Designing a minibinder for a KilA-N domain protein

The surface this binder covers is a helical patch, part charged and part hydrophobic, bordered by loops. It belongs to a KilA-N domain-containing protein from Pyxidicoccus fallax, and the sequence here may be just one domain of it. Every structure and binding effect below is computed, and none is measured.

The target: MWVSPAFNLKVIRAFDAMTTGATVAAVREAVAERFLSSGLSPWVKRFPDPFYAGIFRLKAWPWDGPATPRPGVIAHYTNDIVYERLAPGLLRHLQARNPIDANGNRLARHHQHLSTDVGHPALAEHLRDVIRLMQKCTTWEQFMHLLDFLHPRQGNNLMLPIIDDLLPPPQFTR

The starting binder, 63 residues long: SINLDDMTLPEQIEYLQEMMPELRRKKKKAEEDGDEEEYYKAYEKFSDVRFEYLIALYEFKNQ

The predicted pose of the binder on its target:
Amino acid sequence: MWVSPAFNLKVIRAFDAMTTGATVAAVREAVAERFLSSGLSPWVKRFPDPFYAGIFRLKAWPWDGPATPRPGVIAHYTNDIVYERLAPGLLRHLQARNPIDANGNRLARHHQHLSTDVGHPALAEHLRDVIRLMQKCTTWEQFMHLLDFLHPRQGNNLMLPIIDDLLPPPQFTR
Amino acid sequence: SINLDDMTLPEQIEYLQEMMPELRRKKKKAEEDGDEEEYYKAYEKFSDVRFEYLIALYEFKNQ
Repeated sequence: MWVSPAFNLKVIRAFDAMTTGATVAAVREAVAERFLSSGLSPWVKRFPDPFYAGIFRLKAWPWDGPATPRPGVIAHYTNDIVYERLAPGLLRHLQARNPIDANGNRLARHHQHLSTDVGHPALAEHLRDVIRLMQKCTTWEQFMHLLDFLHPRQGNNLMLPIIDDLLPPPQFTR
Repeated sequence: SINLDDMTLPEQIEYLQEMMPELRRKKKKAEEDGDEEEYYKAYEKFSDVRFEYLIALYEFKNQ
């Protein structure tokens, strides 16, 4: 079901009220409601090959095309680059809904828990930005600095995709 | 794509910043009209402009 951006603005206003006395928990719960679905979406490829190729290039790992085996640490990079930055508290909610079993495996991919009306579009847009950003960078450190600037981790500033409309204009010194 | 290569960083920043209010208006109008397709089209274009704006700010700050 399509949910209007006015609902997203209510979440943003609850976040702004946090600086004036409202609760952070209410904001994070509203984010989880919007970004997550009650059931699993079908698995489809949501992470395009250029995303992994970019990581391999910036880590200086050999890349032999999409069939290249991916080291286990790729899951950590995916969480840090994507799910930590997509919405406030989202990774915690995904981990709760998609836990690691006794064998170290998950039943589904994290993105299968995302909603079709907000979560999947937000993921796709974030990945487009990340891929473009990696292409502008020659080192992992440079990429991480730019990523922290453009898409900060949500633990410190509770940024949502639509919150960007509320950023103050830049200040230029003469 | 946006033809930014002929501009200095301050010029790019000002140009991109001036585009965002109109794109916000288009997003808001599409929302008021219930036009999901136009909303996401305007949002995607706004996101592109915002991306280039933040890159230009980062580069200006770190020169």

In the starting model, the binder's second helix makes most of the contact, running past target R128 and R132 toward L146, F149 and L150. The first helix reaches target D165 and the start of the target chain. Each trial alters the best design so far, called the incumbent.

Does I13→M, in the binder's first helix, help or harm binding?

Result: Neither, in the prediction. Neither isoleucine nor methionine keeps a steady hold on the target, so this exchange of hydrophobic side chains has little to act on. The binder moves and its E36 meets target F172, but the incumbent stays.

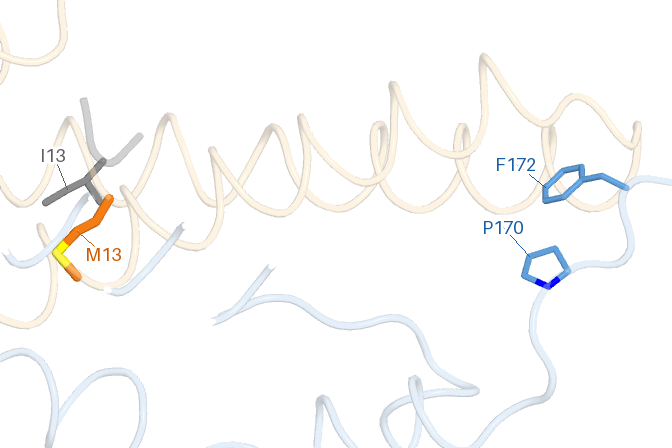
I13→M with target P170 and F172, with the old side chain in gray, the new one in orange and target residues in blue. Here and below, any dashes link polar atoms that lie close in one sampled model; the text counts only contacts that most of the models share.

Is E31→W, later in the first helix, an improvement or a regression?

Result: Neither; it is predicted to perform on par. The glutamate rests against target P5 and hydrogen bonds to the backbone of A6. The binder repositions, and the tryptophan lies against target P170 instead. Aromatic rings suit proline, but this seems an even trade, and it is not kept.

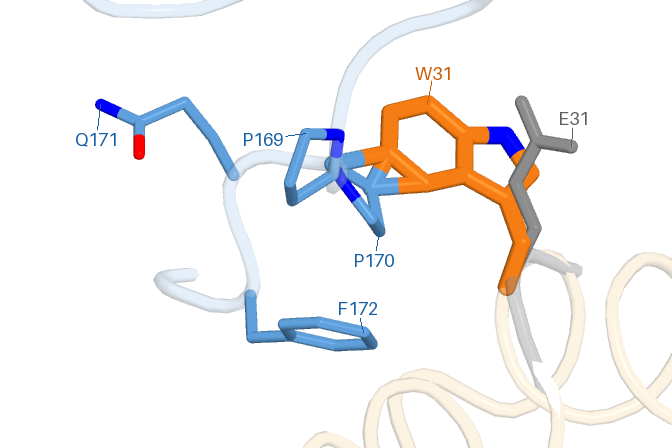
E31→W near target P169, P170, Q171 and F172, with the old binder overlaid on the new placement.

Is Y58→I, near the end of the second helix, an upgrade?

Result: No, a predicted downgrade. The tyrosine lies against target H145, L146 and F149. With isoleucine, the binder cannot be placed reliably, so there are no new contacts to read. A short, branched side chain probably cannot cover what the ring covers.

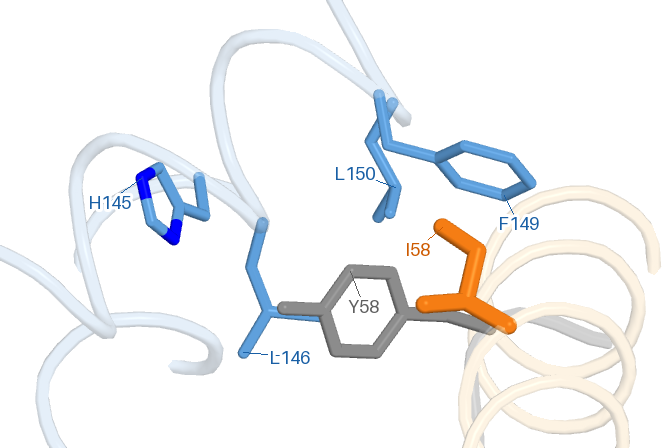
Y58→I with target H145, L146, F149 and L150, overlaid on the earlier design's placement.

Where does Y58→R stand relative to the incumbent?

Result: Behind it in predicted binding. Arginine has the reach that isoleucine lacks, yet the modelled complex is again uncertain. A flexible, charged side chain is likely a poor substitute for a ring beside target L146 and F149.

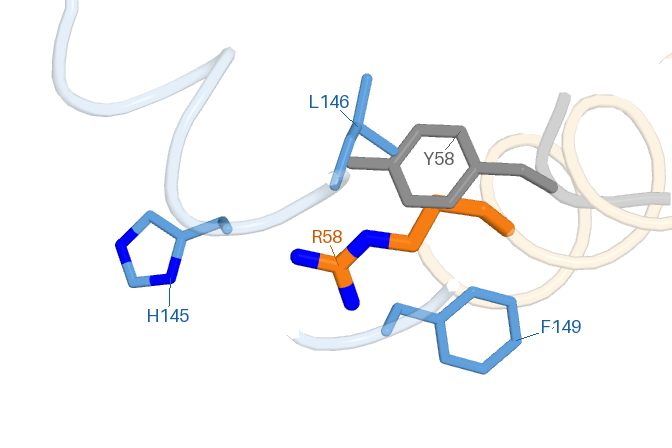
Y58→R with target H145, L146 and F149.

Does D48→Q, midway along the second helix, at least match the incumbent?

Result: No, it is predicted to fall short. The aspartate forms salt bridges with target R128 and R132. Glutamine is longer and neutral, so it cannot reproduce that pairing, and no dependable arrangement emerges.

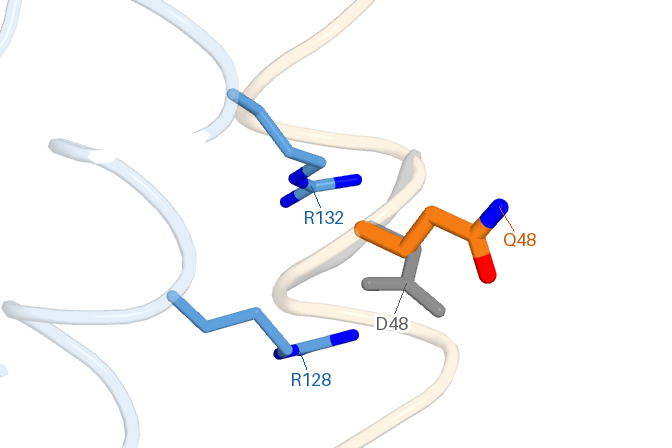
D48→Q with target R128 and R132, overlaid on the earlier design's placement.

Does R24→Y, in the first helix, help or harm?

Result: Neither, by the computed outcome. The arginine's salt bridge with target D165 gives way to a hydrogen bond from tyrosine to D164. The binder shifts, and its E36 reaches target F172. This acidic spot seems to accept either polar partner, and R24 stays.

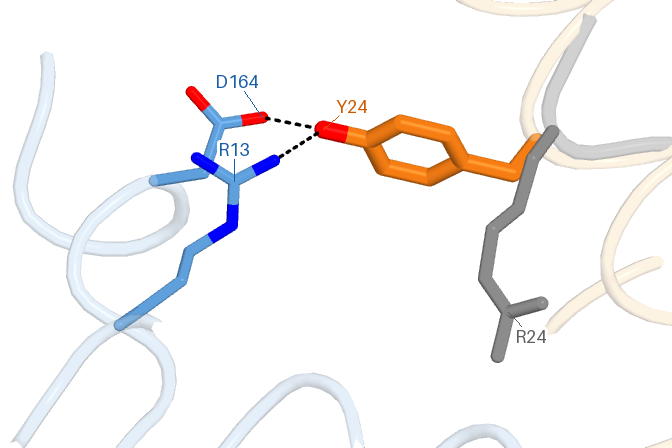
R24→Y near target R13 and D164, with the old binder overlaid on the new placement.

Is I55→V, in the second helix, an improvement or a regression?

Result: Neither; predicted binding is comparable. Valine is one carbon smaller but sits against the same target residues, K136 and L150. As the binder adjusts, its E31 meets target P169, while its E36 touches F172 and hydrogen bonds to the backbone of T173. These additions bring no net gain, and I55 stays.

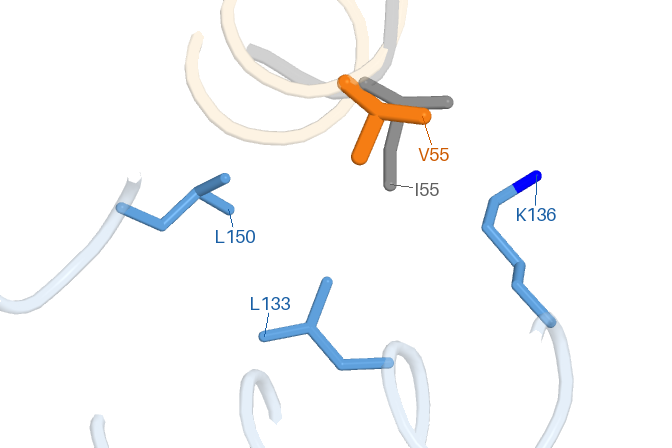
I55→V near target L133, K136 and L150, with the old binder overlaid on the new placement.

Are I13→T and E31→Q in the first helix, together with F46→V in the second, an upgrade?

Result: No, more of a sidegrade in the prediction. Position 13 still has no lasting target contact. Position 31 gives up target P5 and A6 and only grazes F172 as the binder moves. Valine at 46 brushes target D165, as phenylalanine does. All three positions look peripheral, and the set is dropped.

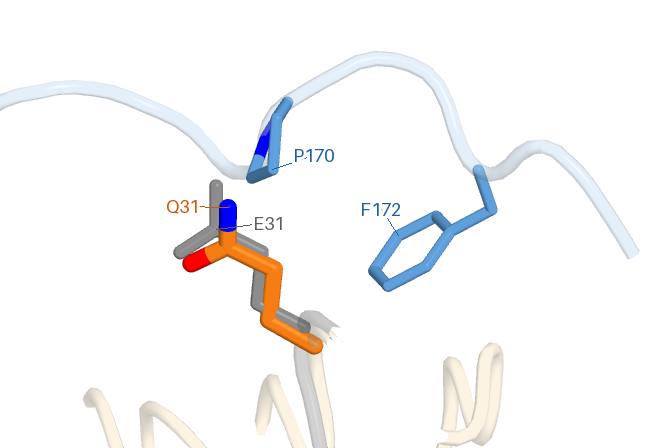
E31→Q near target P170 and F172, with the old binder overlaid on the new placement.

Where does D48→W stand against the incumbent?

Result: Behind, as modelled. Tryptophan can stack against arginine, but here it replaces salt bridges to target R128 and R132 and leaves the binder's position unresolved. Added bulk and lost charge are both plausible causes.

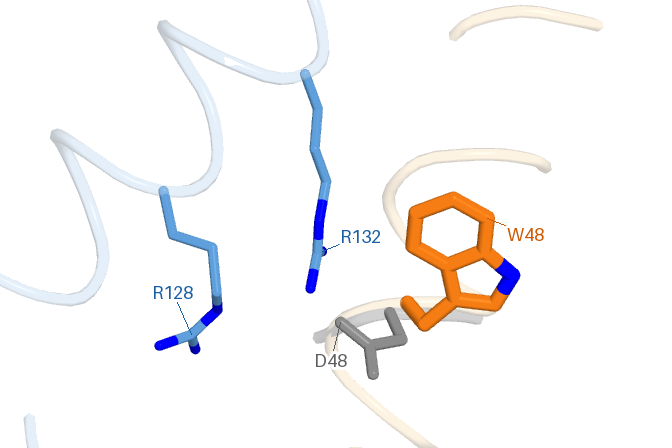
D48→W with target R128 and R132.

Is Y58→V at least as good as the incumbent?

Result: No, its predicted binding is weaker. Valine offers even less surface than isoleucine to target H145, L146 and F149, and it yields no trustworthy complex. Hydrophobic character alone does not appear to replace this tyrosine.

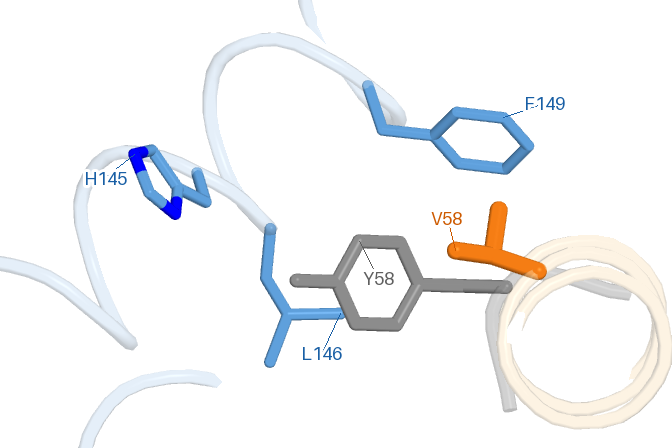
Y58→V with target H145, L146 and F149, overlaid on the earlier design's placement.

Does D48→L help or harm?

Result: It harms predicted binding. Leucine branches at the same point as aspartate but has no charge or hydrogen-bonding group to offer target R128 and R132. The model finds no convincing fit, which suggests that similar shape is not enough.

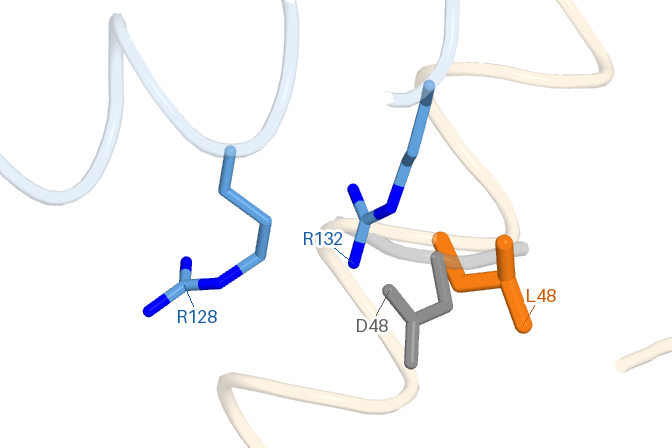
D48→L with target R128 and R132.

Is R50→S, in the second helix, an improvement or a regression?

Result: A predicted regression. The arginine makes only slight contact with target L150, yet with serine the binder's placement becomes doubtful. That contact does not explain the loss. Arginine's reach, its charge or its greater preference for helices may contribute.

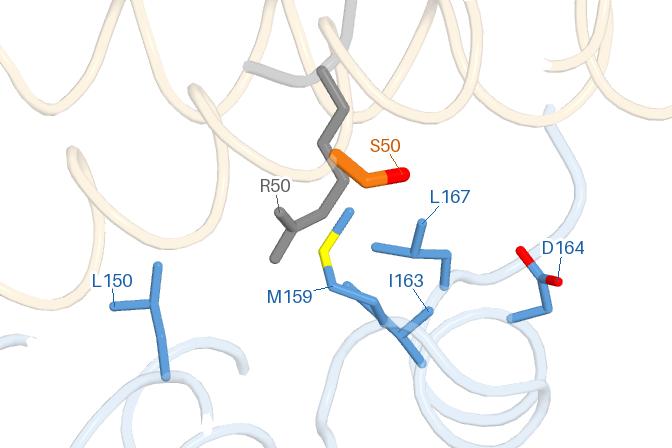
R50→S with target L150, M159, I163, D164 and L167.

Is Y43→Q, earlier in the second helix, an upgrade?

Result: Yes, a predicted upgrade, and the variant becomes the incumbent. Both side chains just skim target E125. The binder settles differently, and its R24 loses the salt bridge with target D165. These contacts do not account for the gain, though a slimmer polar side chain may fit more easily beside the glutamate.

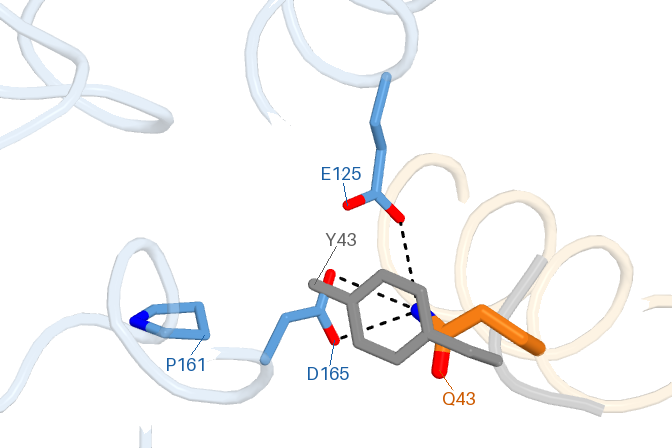
Y43→Q with target E125, P161 and D165.

Where does D48→E stand relative to this incumbent, which carries Q43?

Result: Behind it in the prediction. Glutamate keeps the negative charge that pairs with target R128 and R132 and adds just one carbon, yet the complex cannot be modelled with confidence. Taken with glutamine, tryptophan and leucine, this suggests the position needs aspartate's short reach as well as its charge.

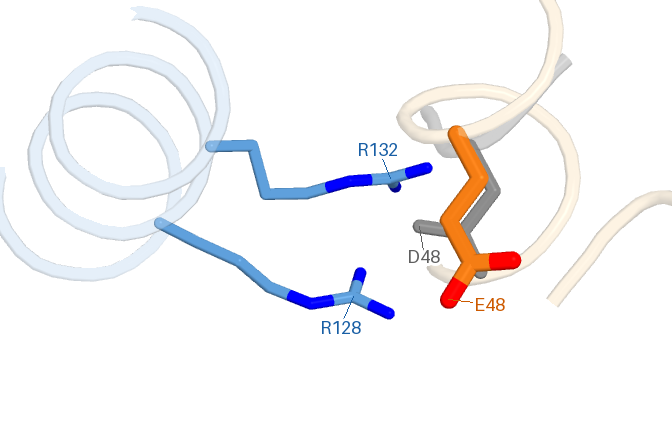
D48→E with target R128 and R132, overlaid on the earlier design's placement.

Does R50→L at least equal the incumbent?

Result: No, it is predicted to fall far short. In this incumbent, R50 forms a salt bridge with target E125. Leucine cannot make that bond, and the binder has no well-defined position. Leucine favors helices, so the losses with it and with serine point more toward arginine's long, charged side chain than toward helix stability.

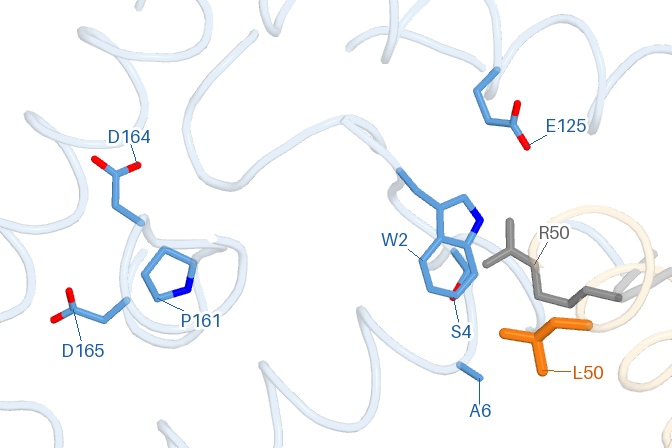
R50→L with target W2, S4, A6, E125, P161, D164 and D165.

Do E31→A in the first helix and F51→Q and E52→N in the second, taken together, help or harm?

Result: They help predicted binding by a large margin, and all three enter the incumbent. Before the changes, binder F51 lies against target D129, R132, L133, K136 and L150. Glutamine keeps contact with R132, L133 and L150 while hydrogen bonding to D129, K136 and the backbones of D129 and L133. Binder E31 and E52 have no stable contacts, whereas A31 touches target P170 and N52 hydrogen bonds to K136.

The salt bridges also rearrange as the binder moves. Its E44 switches from target R128 to R132. Its D48 gives up both arginines as charge partners and pairs with K136, while still leaning on R132. A plausible reading is that this partly polar surface rewards amides that can hydrogen bond to it, but no change is tested alone, so none can take the credit.

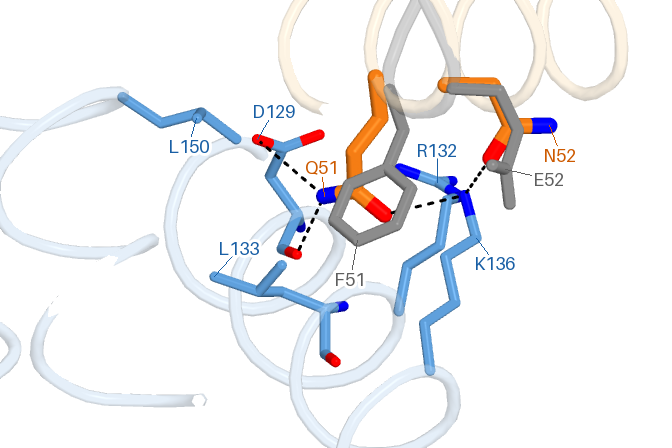
F51→Q and E52→N near target D129, R132, L133, K136 and L150, with the old binder overlaid on the new placement.

Is Q17→K, in the first helix, an improvement or a regression?

Result: Neither; the prediction is about level. Position 17 makes no consistent target contact with either side chain, so the added charge has no obvious partner. Binder R50 regains its salt bridge with target E125 without a net benefit, and Q17 stays.

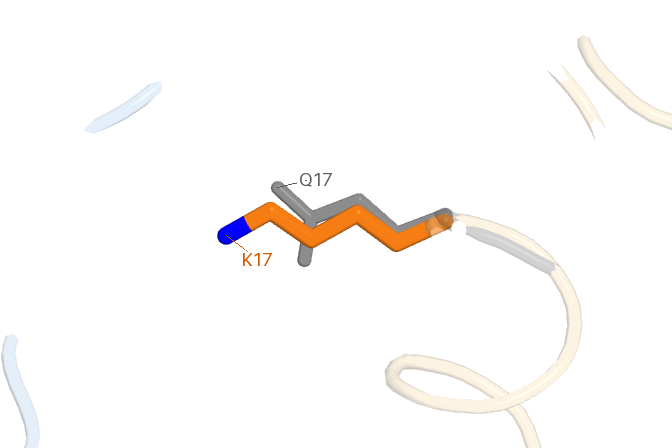
Q17→K with the old binder overlaid on the new placement and no target residue near enough to draw.

Are E36→P, N52→K and Y58→F, all in the second helix, an upgrade?

Result: No, a large predicted downgrade. In the incumbent, E36 touches target F172, N52 hydrogen bonds to K136, and Y58 rests on L146 and F149. The variant has no credible placement. Proline restricts the backbone, lysine brings a like charge toward K136, and phenylalanine lacks the hydroxyl. Any of these could contribute, so the trial does not show whether F58 alone is tolerated.

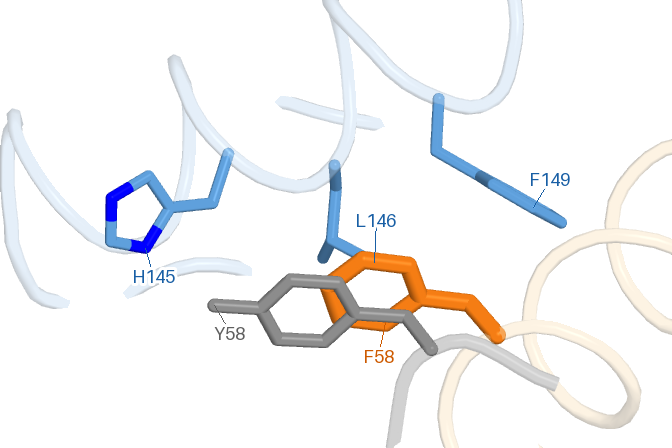
Y58→F with target H145, L146 and F149.

Where does L54→A, in the second helix, stand relative to the incumbent?

Result: Ahead in predicted binding, and the change is kept. Leucine contacts target L150 and M159, while alanine sits against F149 and L150. The smaller side chain may let the helix nestle closer to this hydrophobic patch.

The accompanying shift has wider effects. Binder R24 and E44 recover their salt bridges with target D165 and R128, and Q43 presses against E125. Meanwhile, Q51 loses its hydrogen bonds to the D129 side chain and L133 backbone, and I55 leaves L133. The gain may therefore reflect the fit of the whole binder.

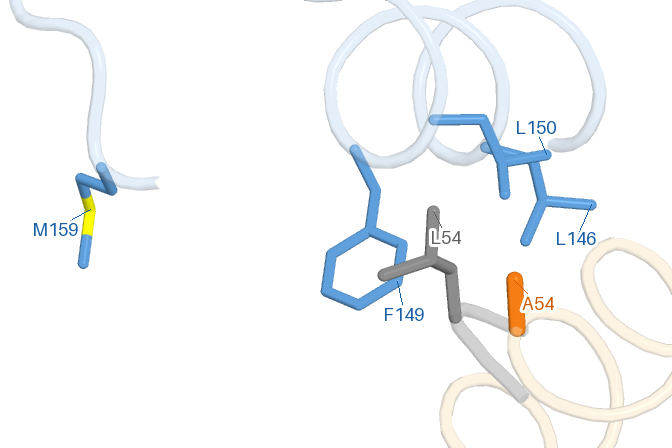
L54→A with target L146, F149, L150 and M159.

The best design carries E31→A, Y43→Q, F51→Q, E52→N and L54→A. It is predicted to bind far better than the starting design, with a confidently modelled interface.

Its sequence: SINLDDMTLPEQIEYLQEMMPELRRKKKKAAEDGDEEEYYKAQEKFSDVRQNYAIALYEFKNQ

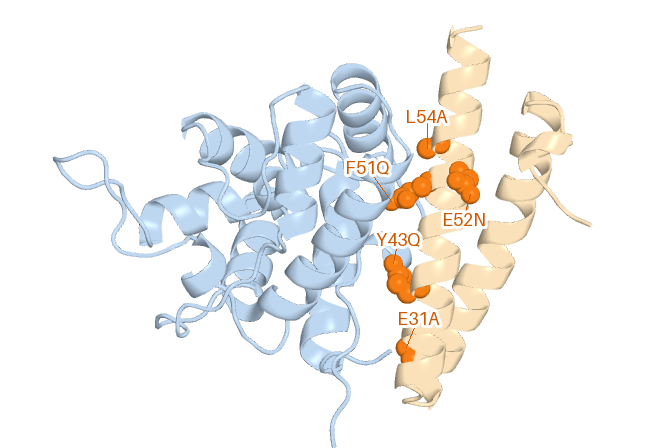
The final complex, with the target in pale blue, the binder in pale orange and side chains that differ from the start as orange spheres.

For this target, the predictions favor a helix that is charged and polar through its middle and hydrophobic toward its end. In the final model, binder E44 pairs with target R128 and R132, S47 hydrogen bonds to D129 and R132, and D48 pairs with K136. The amides Q51 and N52 also engage K136, though their support comes only from a combined change. Glutamine is preferred to tyrosine at 43, beside target E125. Arginine is favored at 50, where it ends up hydrogen bonding to the backbone of target L150.

At the hydrophobic end, the predictions favor a small alanine at 54 against target F149 and L150, a branched hydrophobic residue at 55, and tyrosine at 58 against Q142, H145 and L146. Around the edge, binder R24 pairs with target D165, while A31, E36, Y39 and Y40 cover the P170 and F172 loop. Positions 13, 17, 24 and 31 appear tolerant of the substitutions tried.

The computed outcomes argue against replacing D48, even with glutamate, exchanging R50 for a shorter neutral residue, or swapping Y58 for an aliphatic or charged one. They also disfavor combining P36, K52 and F58. Extra bulk brings no predicted gain in these trials, and every change carried forward makes a side chain smaller.